# Mutational analysis of a minibinder against imidazolonepropionase

## The starting design

The starting design was a 66-residue minibinder modelled against bacterial imidazolonepropionase, an enzyme of histidine breakdown. All structures and binding outcomes described here were computed, and none was measured.

Target sequence: MAERGGGIRSTVRKTRAASEEELLTQTKKHASWFLKGGTTTVEAKSGYGLTMDDELKILRVIRRLNKETPVEFVPTFLGAHAIPDEFRNAPEQYVALVIHKMLPRVVEEQLAESCDVFCERGYFDITESEKVLRAAQEYGLRLRMHVDQLTNSGGAFLAARLRAATADHLEQVNAAEIAALAETGVQPVLLPGSVYSLGKTRYPPAREMIEAGLAVVLATDFNPGSSPTPSMPMILSLAATQMKMTPAECVTAATINAAYSLNRGDKIGSLESGKLANFALYDCADYREIAYYFGVLQTHSVYVRGEQIL

Starting binder sequence: MRIKVFNNNKYLDLEMKKGDPESIDETAEKIEKFLGGFLSKEELKKILKSVDDDDDDDLNILIIAN

This is the structural model for those sequences.
Amino acid sequence: MAERGGGIRSTVRKTRAASEEELLTQTKKHASWFLKGGTTTVEAKSGYGLTMDDELKILRVIRRLNKETPVEFVPTFLGAHAIPDEFRNAPEQYVALVIHKMLPRVVEEQLAESCDVFCERGYFDITESEKVLRAAQEYGLRLRMHVDQLTNSGGAFLAARLRAATADHLEQVNAAEIAALAETGVQPVLLPGSVYSLGKTRYPPAREMIEAGLAVVLATDFNPGSSPTPSMPMILSLAATQMKMTPAECVTAATINAAYSLNRGDKIGSLESGKLANFALYDCADYREIAYYFGVLQTHSVYVRGEQIL
Amino acid sequence: MRIKVFNNNKYLDLEMKKGDPESIDETAEKIEKFLGGFLSKEELKKILKSVDDDDDDDLNILIIAN
């Protein structure tokens, strides 16, 4: 239980201590790693500040990344990532801080398109998660949830009830929850890199989700504590071997399905007239090789808005 | 060299002769049609010329959306 919480707390200390310029320098380096792996659009979440000023600092860095790199960063507010140590005896006061102080400022400064919550035993329960997300919904933010990662706590049912854009993780999801997500159009975002990196064995049940008609998304969940990879090709390798996804399903999950999960499906994610000329060239004989050769960067060149960036 | 395009579960697989402007032109035209004009023939020729200028004679290129 505390395993993920320990990694979050260590990262929070480092993030609070860092200047905006230090964070920007570090994240520009990471943006270059995403490009080398063939990624041009990235959802970037806050959640390592856990104070008013530090959550806004993270989101302002993301806004600057959009101006200073060719990678598009889609910002998500995750103030409800963990209860910071200063609120350990008054978690309801932190939830109130998120709802009544952070959210209004995030919206006023236009710093995020979505709001996310870590709905998990020992973090935010169903009631707390619903309070945060309904407040975000009143401000017009898109809803996302980290759910059912470590335990089955009913979080995916909440995502379905709220008609969230996405439900992330889902390692512990059950069949009734999969059906609820399918009925409400919530996209599952599967994060096999975190399962791999933590040495766990239960991967999300991607076959069941696909068979139920869910538009599955794959993402890196890139973070220093539980998924230290920016490589979508590596994620595809894990998905194909550990989650029984076909290579074609893996590519779809990393391209058009991912684009729709970010409200960008009309602009990116496929090579169709009227969309942005965002694409990558790979040095490989067949698209199936991207997932097959793990730990290899096959990226030859990357184009953004028709311009060769890499 | 092989030039391949994977888009919307459809797959185009073409042979492009290295160092041959006519082959580049023909390849660009076929990709333009396959992609319904997503990129113009001229944009595709620019991309293919850049690939052709690579020193790797055995290069296989796969184009995929981001």
């Amino acid at each position: 239980m505390a395993e993920r919480g320990g990694g979050i707390r260590s990262t929070v200390r480092k993030t609070r201590a860092a200047s905006e310029e230090e964070l920007l320098t570090q994240t520009k380096k990471h943006a270059s790693w995403f490009l080398k792996g063939g990624t041009t659009t990235v959802e970037a979440k806050s959640g390592y500040g856990l104070t008013m000023d530090d959550e806004l600092k993270i989101l302002r860095v993301i806004r600057r990344l959009n101006k200073e790199t060719p990678v598009e960063f889609v910002p998500t507010f995750l103030g409800a990532h963990a209860i910071p140590d200063e609120f350990r005896n008054a978690p309801e006061q932190y939830v109130a801080l998120v709802i009544h102080k952070m959210l209004p400022r995030v919206v006023e400064e236009q710093l995020a398109e979505s709001c996310d919550v870590f709905c998990e035993r020992g973090y935010f329960d169903i009631t707390e998660s619903e309070k945060v997300l309904r407040a975000a919904q009143e401000y017009g933010l898109r809803l996302r949830m980290h759910v059912d990662q470590l335990t089955n706590s009913g979080g995916a049912f909440l995502a379905a009830r709220l008609r969230a854009a996405t439900a992330d993780h889902l390692e512990q999801v059950n069949a009734a929850e999969i059906a609820a997500l399918a009925e409400t159009g919530v996209q599952p975002v599967l994060l096999p890199g975190s399962v791999y990196s933590l040495g766990k064995t239960r991967y999300p049940p991607a076959r069941e989700m696909i068979e139920a008609g869910l538009a599955v998304v794959l993402a890196t969940d890139f973070n220093p504590g539980s998924s230290p990879t920016p490589s979508m090709p590596m994620i595809l390798s894990l998905a194909a071997t550990q989650m029984k996804m076909t290579p074609a399903e893996c590519v779809t999950a990393a391209t058009i399905n991912a684009a729709y999960s970010l409200n960008r499906g009309d602009k990116i994610g496929s090579l169709e007239s009227g969309k942005l000329a965002n694409f990558a060239l790979y040095d490989c004989a067949d698209y199936r090789e991207i997932a097959y050769y793990f730990g290899v960067l096959q990226t030859h060149s990357v184009y953004v808005r028709g311009e060769q960036i890499l | 060299m092989r030039i391949k395009v994977f888009n919307n579960n459809k797959y185009l697989d073409l042979e492009m002769k290295k160092g041959d402007p006519e082959s580049i032109d023909e390849t660009a035209e076929k990709i333009e049609k396959f992609l319904g004009g997503f990129l113009s023939k001229e944009e595709l020729k620019k991309i293919l010329k850049s690939v052709d200028d690579d020193d790797d004679d055995d290069l296989n290129i796969l184009i995929i959306a981001n």

The binder's third strand paired with a target strand, with backbone hydrogen bonds running from binder L62 to target Y282 and from binder I64 to target A280. On one side, binder F6 lay against target A248, V251 and Y287. On the other, binder F38 rested on the target loop around L271. Each round mutated the parent sequence, meaning the best design up to that point.

## Round 1: N9M and L59Y

With N9M and L59Y, the predicted binding outlook was negative. Both sat in binder loops. N9 had only grazed target A248 and T252, whereas methionine packed against A248. Tyrosine kept the leucine's contacts with target D283 and H300 and added a hydrogen bond to H300. These gains did not explain the decline, and the pair was discarded.

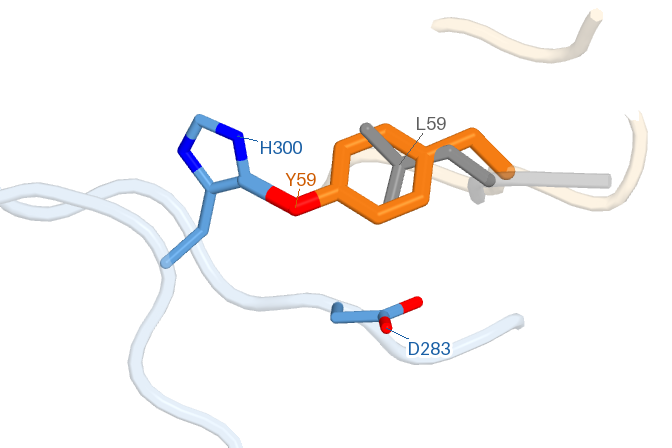
L59Y beside target D283 and H300, with the old side chain in gray, the new one in orange and target residues in blue. Throughout, dashed lines are the polar contacts of just the one model drawn; a bond that most other predictions lack is treated as absent in the text.

## Round 2: F6Y and Y11E

Swapping in F6Y and Y11E gave a stronger predicted binder. On the first strand, tyrosine kept the ring against target V251 and Y287 but lost A248. On the second, glutamate gave up packing on Y287 and approached the like charge of target D286, while binder K4 gained a salt bridge to D286. That bridge may have helped, though neither mutation could be credited alone. Both were carried forward.

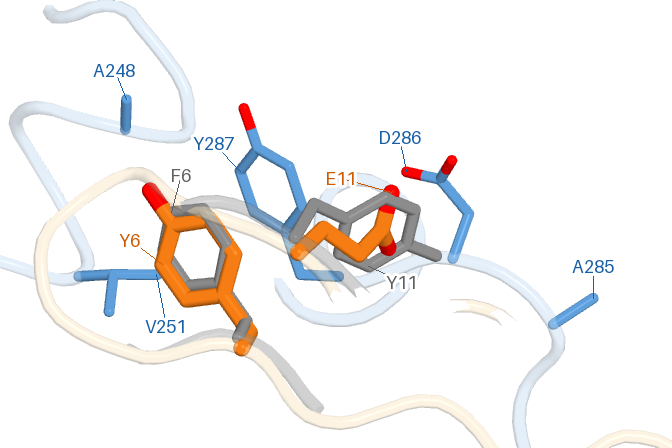
F6Y and Y11E with target A248, V251, D286 and Y287.

## Round 3: K4Q

Relative to the parent sequence, K4Q raised the predicted affinity. This first-strand lysine had contacted target A285 and formed the bridge to D286. Glutamine instead packed on D286 and hydrogen-bonded to the backbone of target Y287. Binder E11 also gained a salt bridge to target R288 and packing on Y287, and binder I61 gained a backbone bond to target C284. A neutral amide apparently suited this loop better than a positive charge, and Q4 was kept.

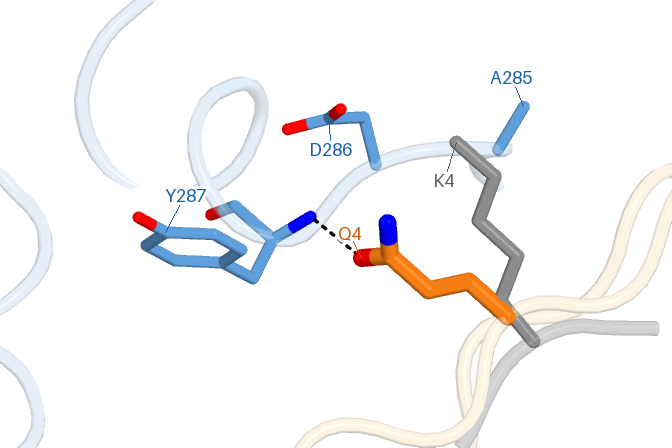
K4Q near target A285, D286 and Y287.

## Round 4: R2F and L62F

After R2F and L62F, the binder was predicted to bind far more loosely. On the first strand, R2 had touched target A285, but phenylalanine found no stable partner. On the third, L62 had packed among target Y282, C284, Y287 and I290 and made backbone bonds to Y282 and C284. F62 lost all of these and merely brushed target A280 and L281. The ring was probably too bulky for the strands to stay properly paired, although R2F may have contributed. The parent sequence stood.

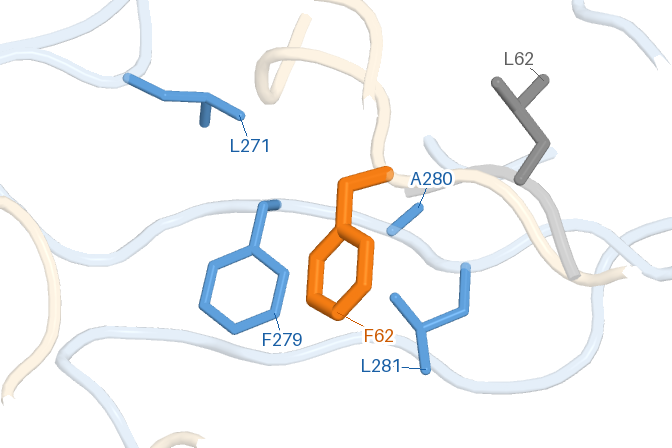
L62F with target L271, F279, A280 and L281, the old binder overlaid on the new pose.

## Round 5: N8L

The predicted outlook for N8L was neutral. This binder loop residue exchanged a hydrogen bond to target E272 for packing on S270 and E272, and binder Q4 gained a hydrogen bond to target D286. Polar and nonpolar contacts seemed about equally useful at position 8, and the asparagine stayed.

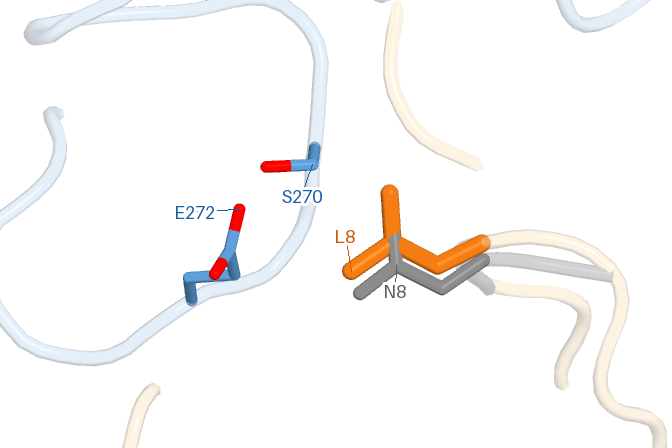
N8L beside target S270 and E272.

## Round 6: N7Y and N9D

Introducing N7Y and N9D left a weaker predicted binder. On the first strand, N7 had hydrogen-bonded to the backbone of target L271. Tyrosine packed on L271 and E272 without that bond, and neighbouring binder N8 lost its own bond to E272. D9, like the asparagine before it, had little contact with the target. The lost hydrogen bonds offered a plausible explanation, and neither mutation was retained.

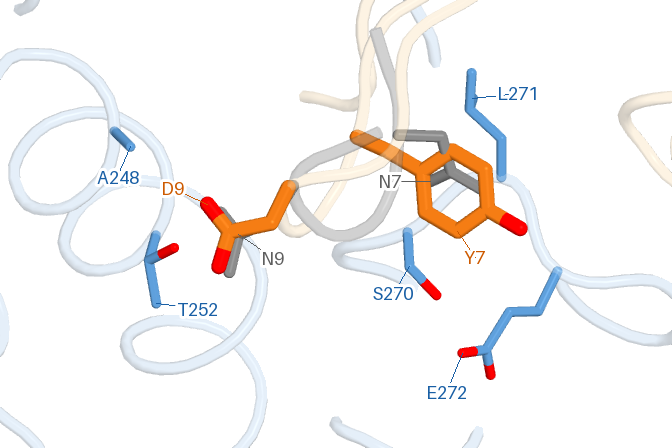
N7Y and N9D with target A248, T252, L271 and E272.

## Round 7: D57P, N60D, L62T and N66T

Together, D57P, N60D, L62T and N66T raised the predicted affinity above that of the parent sequence. Loop position 57 had no lasting target contact before or after, while D60 kept its backbone bond to target C284 and added packing there. T62 preserved the strand pairing and, although it lost packing on target Y282 and I290, added hydrogen bonds to the backbone of C284 and D286. At the binder's C-terminus, T66 traded a bond to the backbone of target G38 for bonds to T40 and N278.

Threonine favors strands and offers a hydroxyl on a compact side chain, which may have suited both ends of the pairing. The individual contributions were not separated, and all four mutations were carried forward.

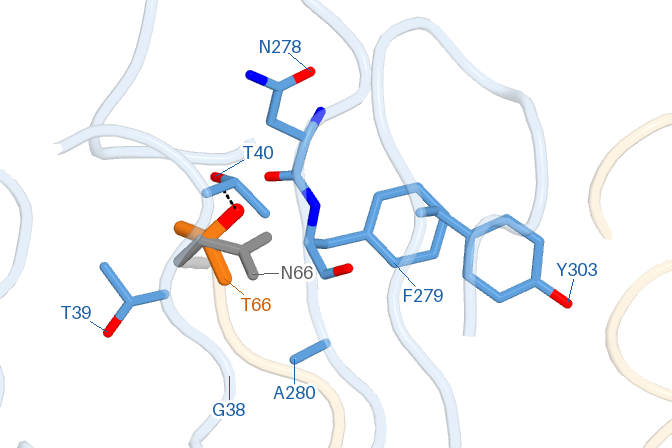
N66T among target G38, T40, N278, F279 and A280.

## Round 8: Q4K, E11D, L35F and A65H

After Q4K, E11D, L35F and A65H, modelled binding was far weaker. K4 formed a salt bridge to target D286 but lost the bond to the Y287 backbone, reversing the favorable change of round 3. The shorter D11 lost the bridge to target R288. In the binder's first helix, F35 packed on target L271 as leucine had. On the third strand, H65 kept alanine's packing on target G269, S270 and L271 and added hydrogen bonds to T255 and G269. The losses at positions 4 and 11, or crowding by histidine, could have been responsible. The set was rejected.

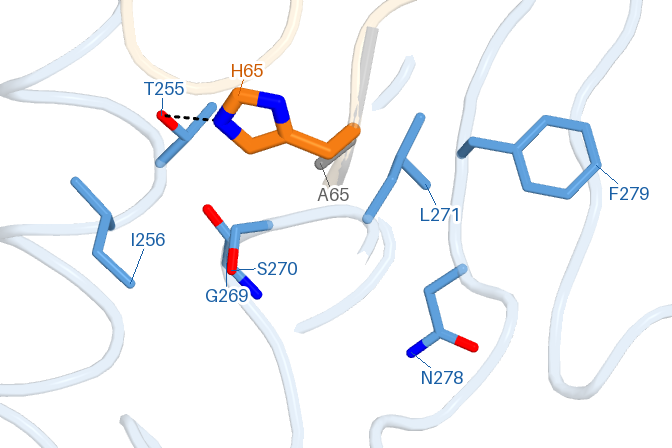
A65H with target T255, G269, S270 and L271.

## Round 9: N9D

For N9D alone, the predicted outlook was neutral. In the current parent sequence, N9 hydrogen-bonded to target T252, whereas aspartate only skimmed A248 and T252. That bond therefore seemed dispensable, which pointed to N7Y as the likelier liability in round 6, albeit on a different parent sequence. N9 remained.

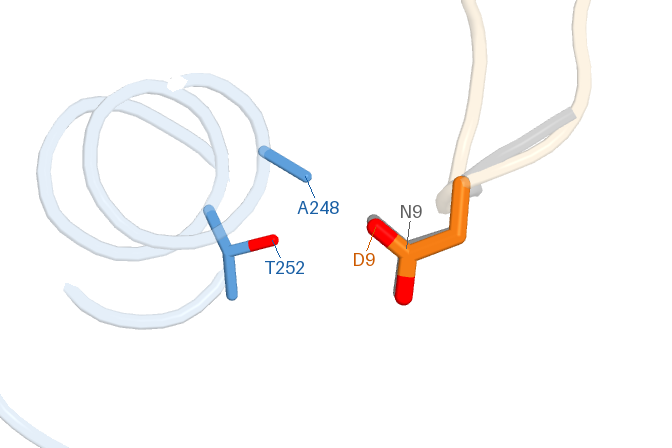
N9D near target A248 and T252.

## Round 10: D13H and L35Q

Swapping in D13H and L35Q produced an equally good predicted binder. Histidine removed a second-strand negative charge near target D286, while glutamine reduced the helix's packing on target L271 to a glancing contact. Either both effects were small or they cancelled, and the pair was not adopted.

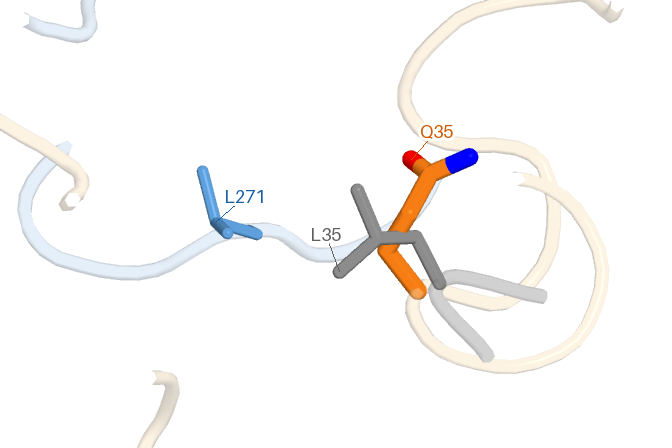
L35Q beside target L271.

## Round 11: F38Y

Compared with the parent sequence, F38Y neither raised nor lowered the predicted affinity. Tyrosine preserved this binder loop's packing on target L271, E272 and K275 through A277. It also reached S273 and F279 and hydrogen-bonded to the backbone of L276 and N278. The new bonds may only have repaid the cost of taking a hydroxyl out of water, and F38 stayed.

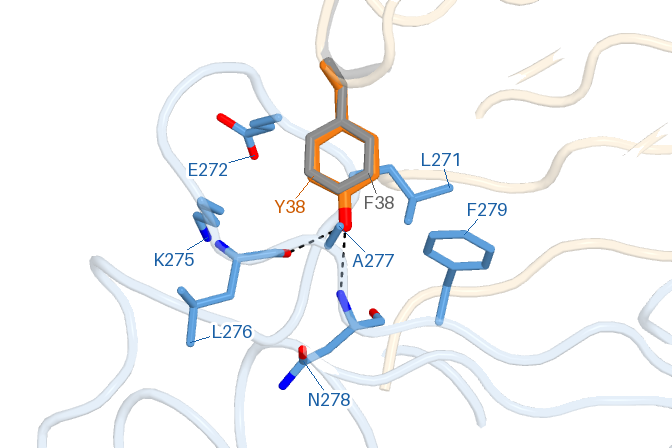
F38Y against target L271, E272, L276, N278 and F279.

## Round 12: N7S and L59F

After N7S and L59F, the binder was expected to bind more loosely. Serine kept the bond to the backbone of target L271, and phenylalanine packed on target D283 and H300 as leucine had. Binder D60 lost its packing on target C284, but the contacts otherwise explained little. As in round 1, a ring at position 59 accompanied a decline without being tested alone. Both mutations were dropped.

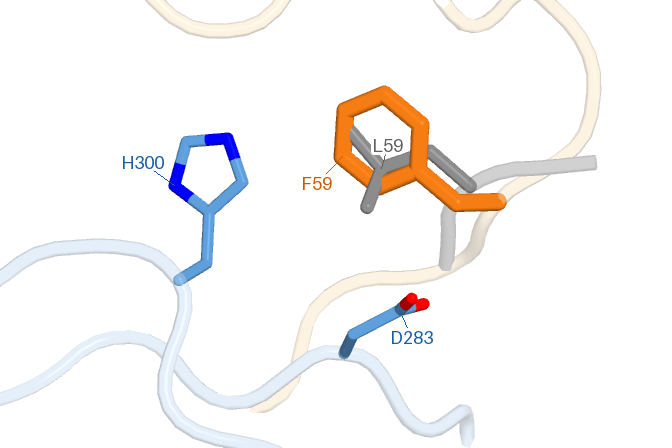
L59F beside target D283 and H300.

## Round 13: Q4R, E11K, F38L and I64V

The predicted outlook for Q4R, E11K, F38L and I64V was negative. R4 formed a salt bridge to target D286 and contacted A285 but lost the Y287 backbone bond. K11 gave up the bridge to target R288, and L38 no longer reached target K275 or L276. On the third strand, V64 preserved isoleucine's backbone bond to target A280 and packing on Y282. Any of the losses could have mattered, and the parent sequence was retained.

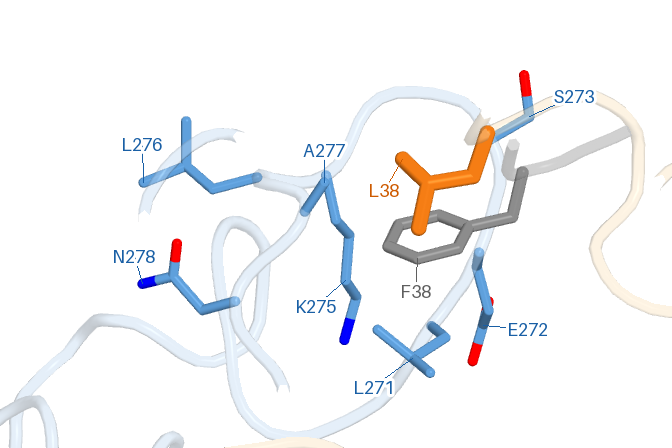
F38L with target L271, E272, K275, L276 and A277.

## Round 14: L35I

Substituting L35I left an equally good predicted binder. Isoleucine packed on target L271 just as leucine had, suggesting that this helix position was insensitive to side-chain branching. It was not carried forward.

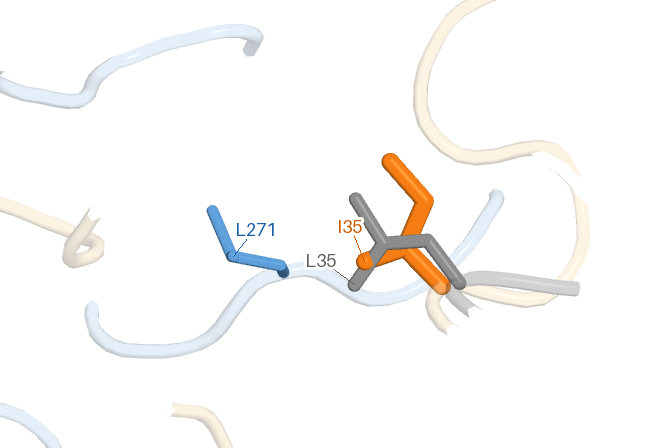
L35I beside target L271.

## The resulting design

The best design overall came from round 7 and carried K4Q, F6Y, Y11E, D57P, N60D, L62T and N66T. Its predicted binding was far better than that of the starting design, and its interface was modelled with confidence.

Final binder sequence: MRIQVYNNNKELDLEMKKGDPESIDETAEKIEKFLGGFLSKEELKKILKSVDDDDDPDLDITIIAT

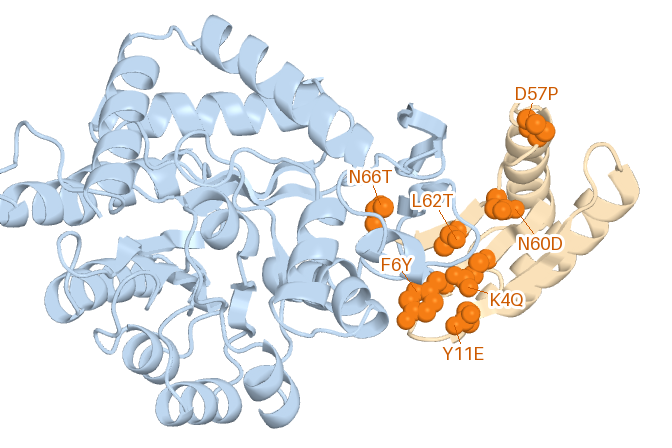
The whole final complex, with the target in pale blue, the binder in pale orange and side chains that differ from the start as orange spheres.

## What the target wants from a binder

The predictions favored an intact pairing of binder residues 60 to 66 with target N278 to C284. Within it, the best design used threonine at 62 and 66, aliphatic residues at 61, 63 and 64, and alanine at 65. Phenylalanine at 62 and histidine at 65 each appeared in a far weaker predicted binder, though alongside other mutations.

Near target D286 to R288, the clearest predicted preference was for glutamine over lysine at binder position 4, accompanied by glutamate at 11 to pair with R288. The flanks rested on an aromatic ring at 6, against target V251 and Y287, and on phenylalanine or tyrosine at 38, against the L271 loop. Positions 8, 9 and 35 tolerated some variation.

On the less certain evidence of combined mutations, the predictions also favored keeping asparagine at 7 and leucine at 59, and avoiding rings at either position or a positive charge at 11. Extra hydrogen bonds or salt bridges did not by themselves ensure better predicted binding.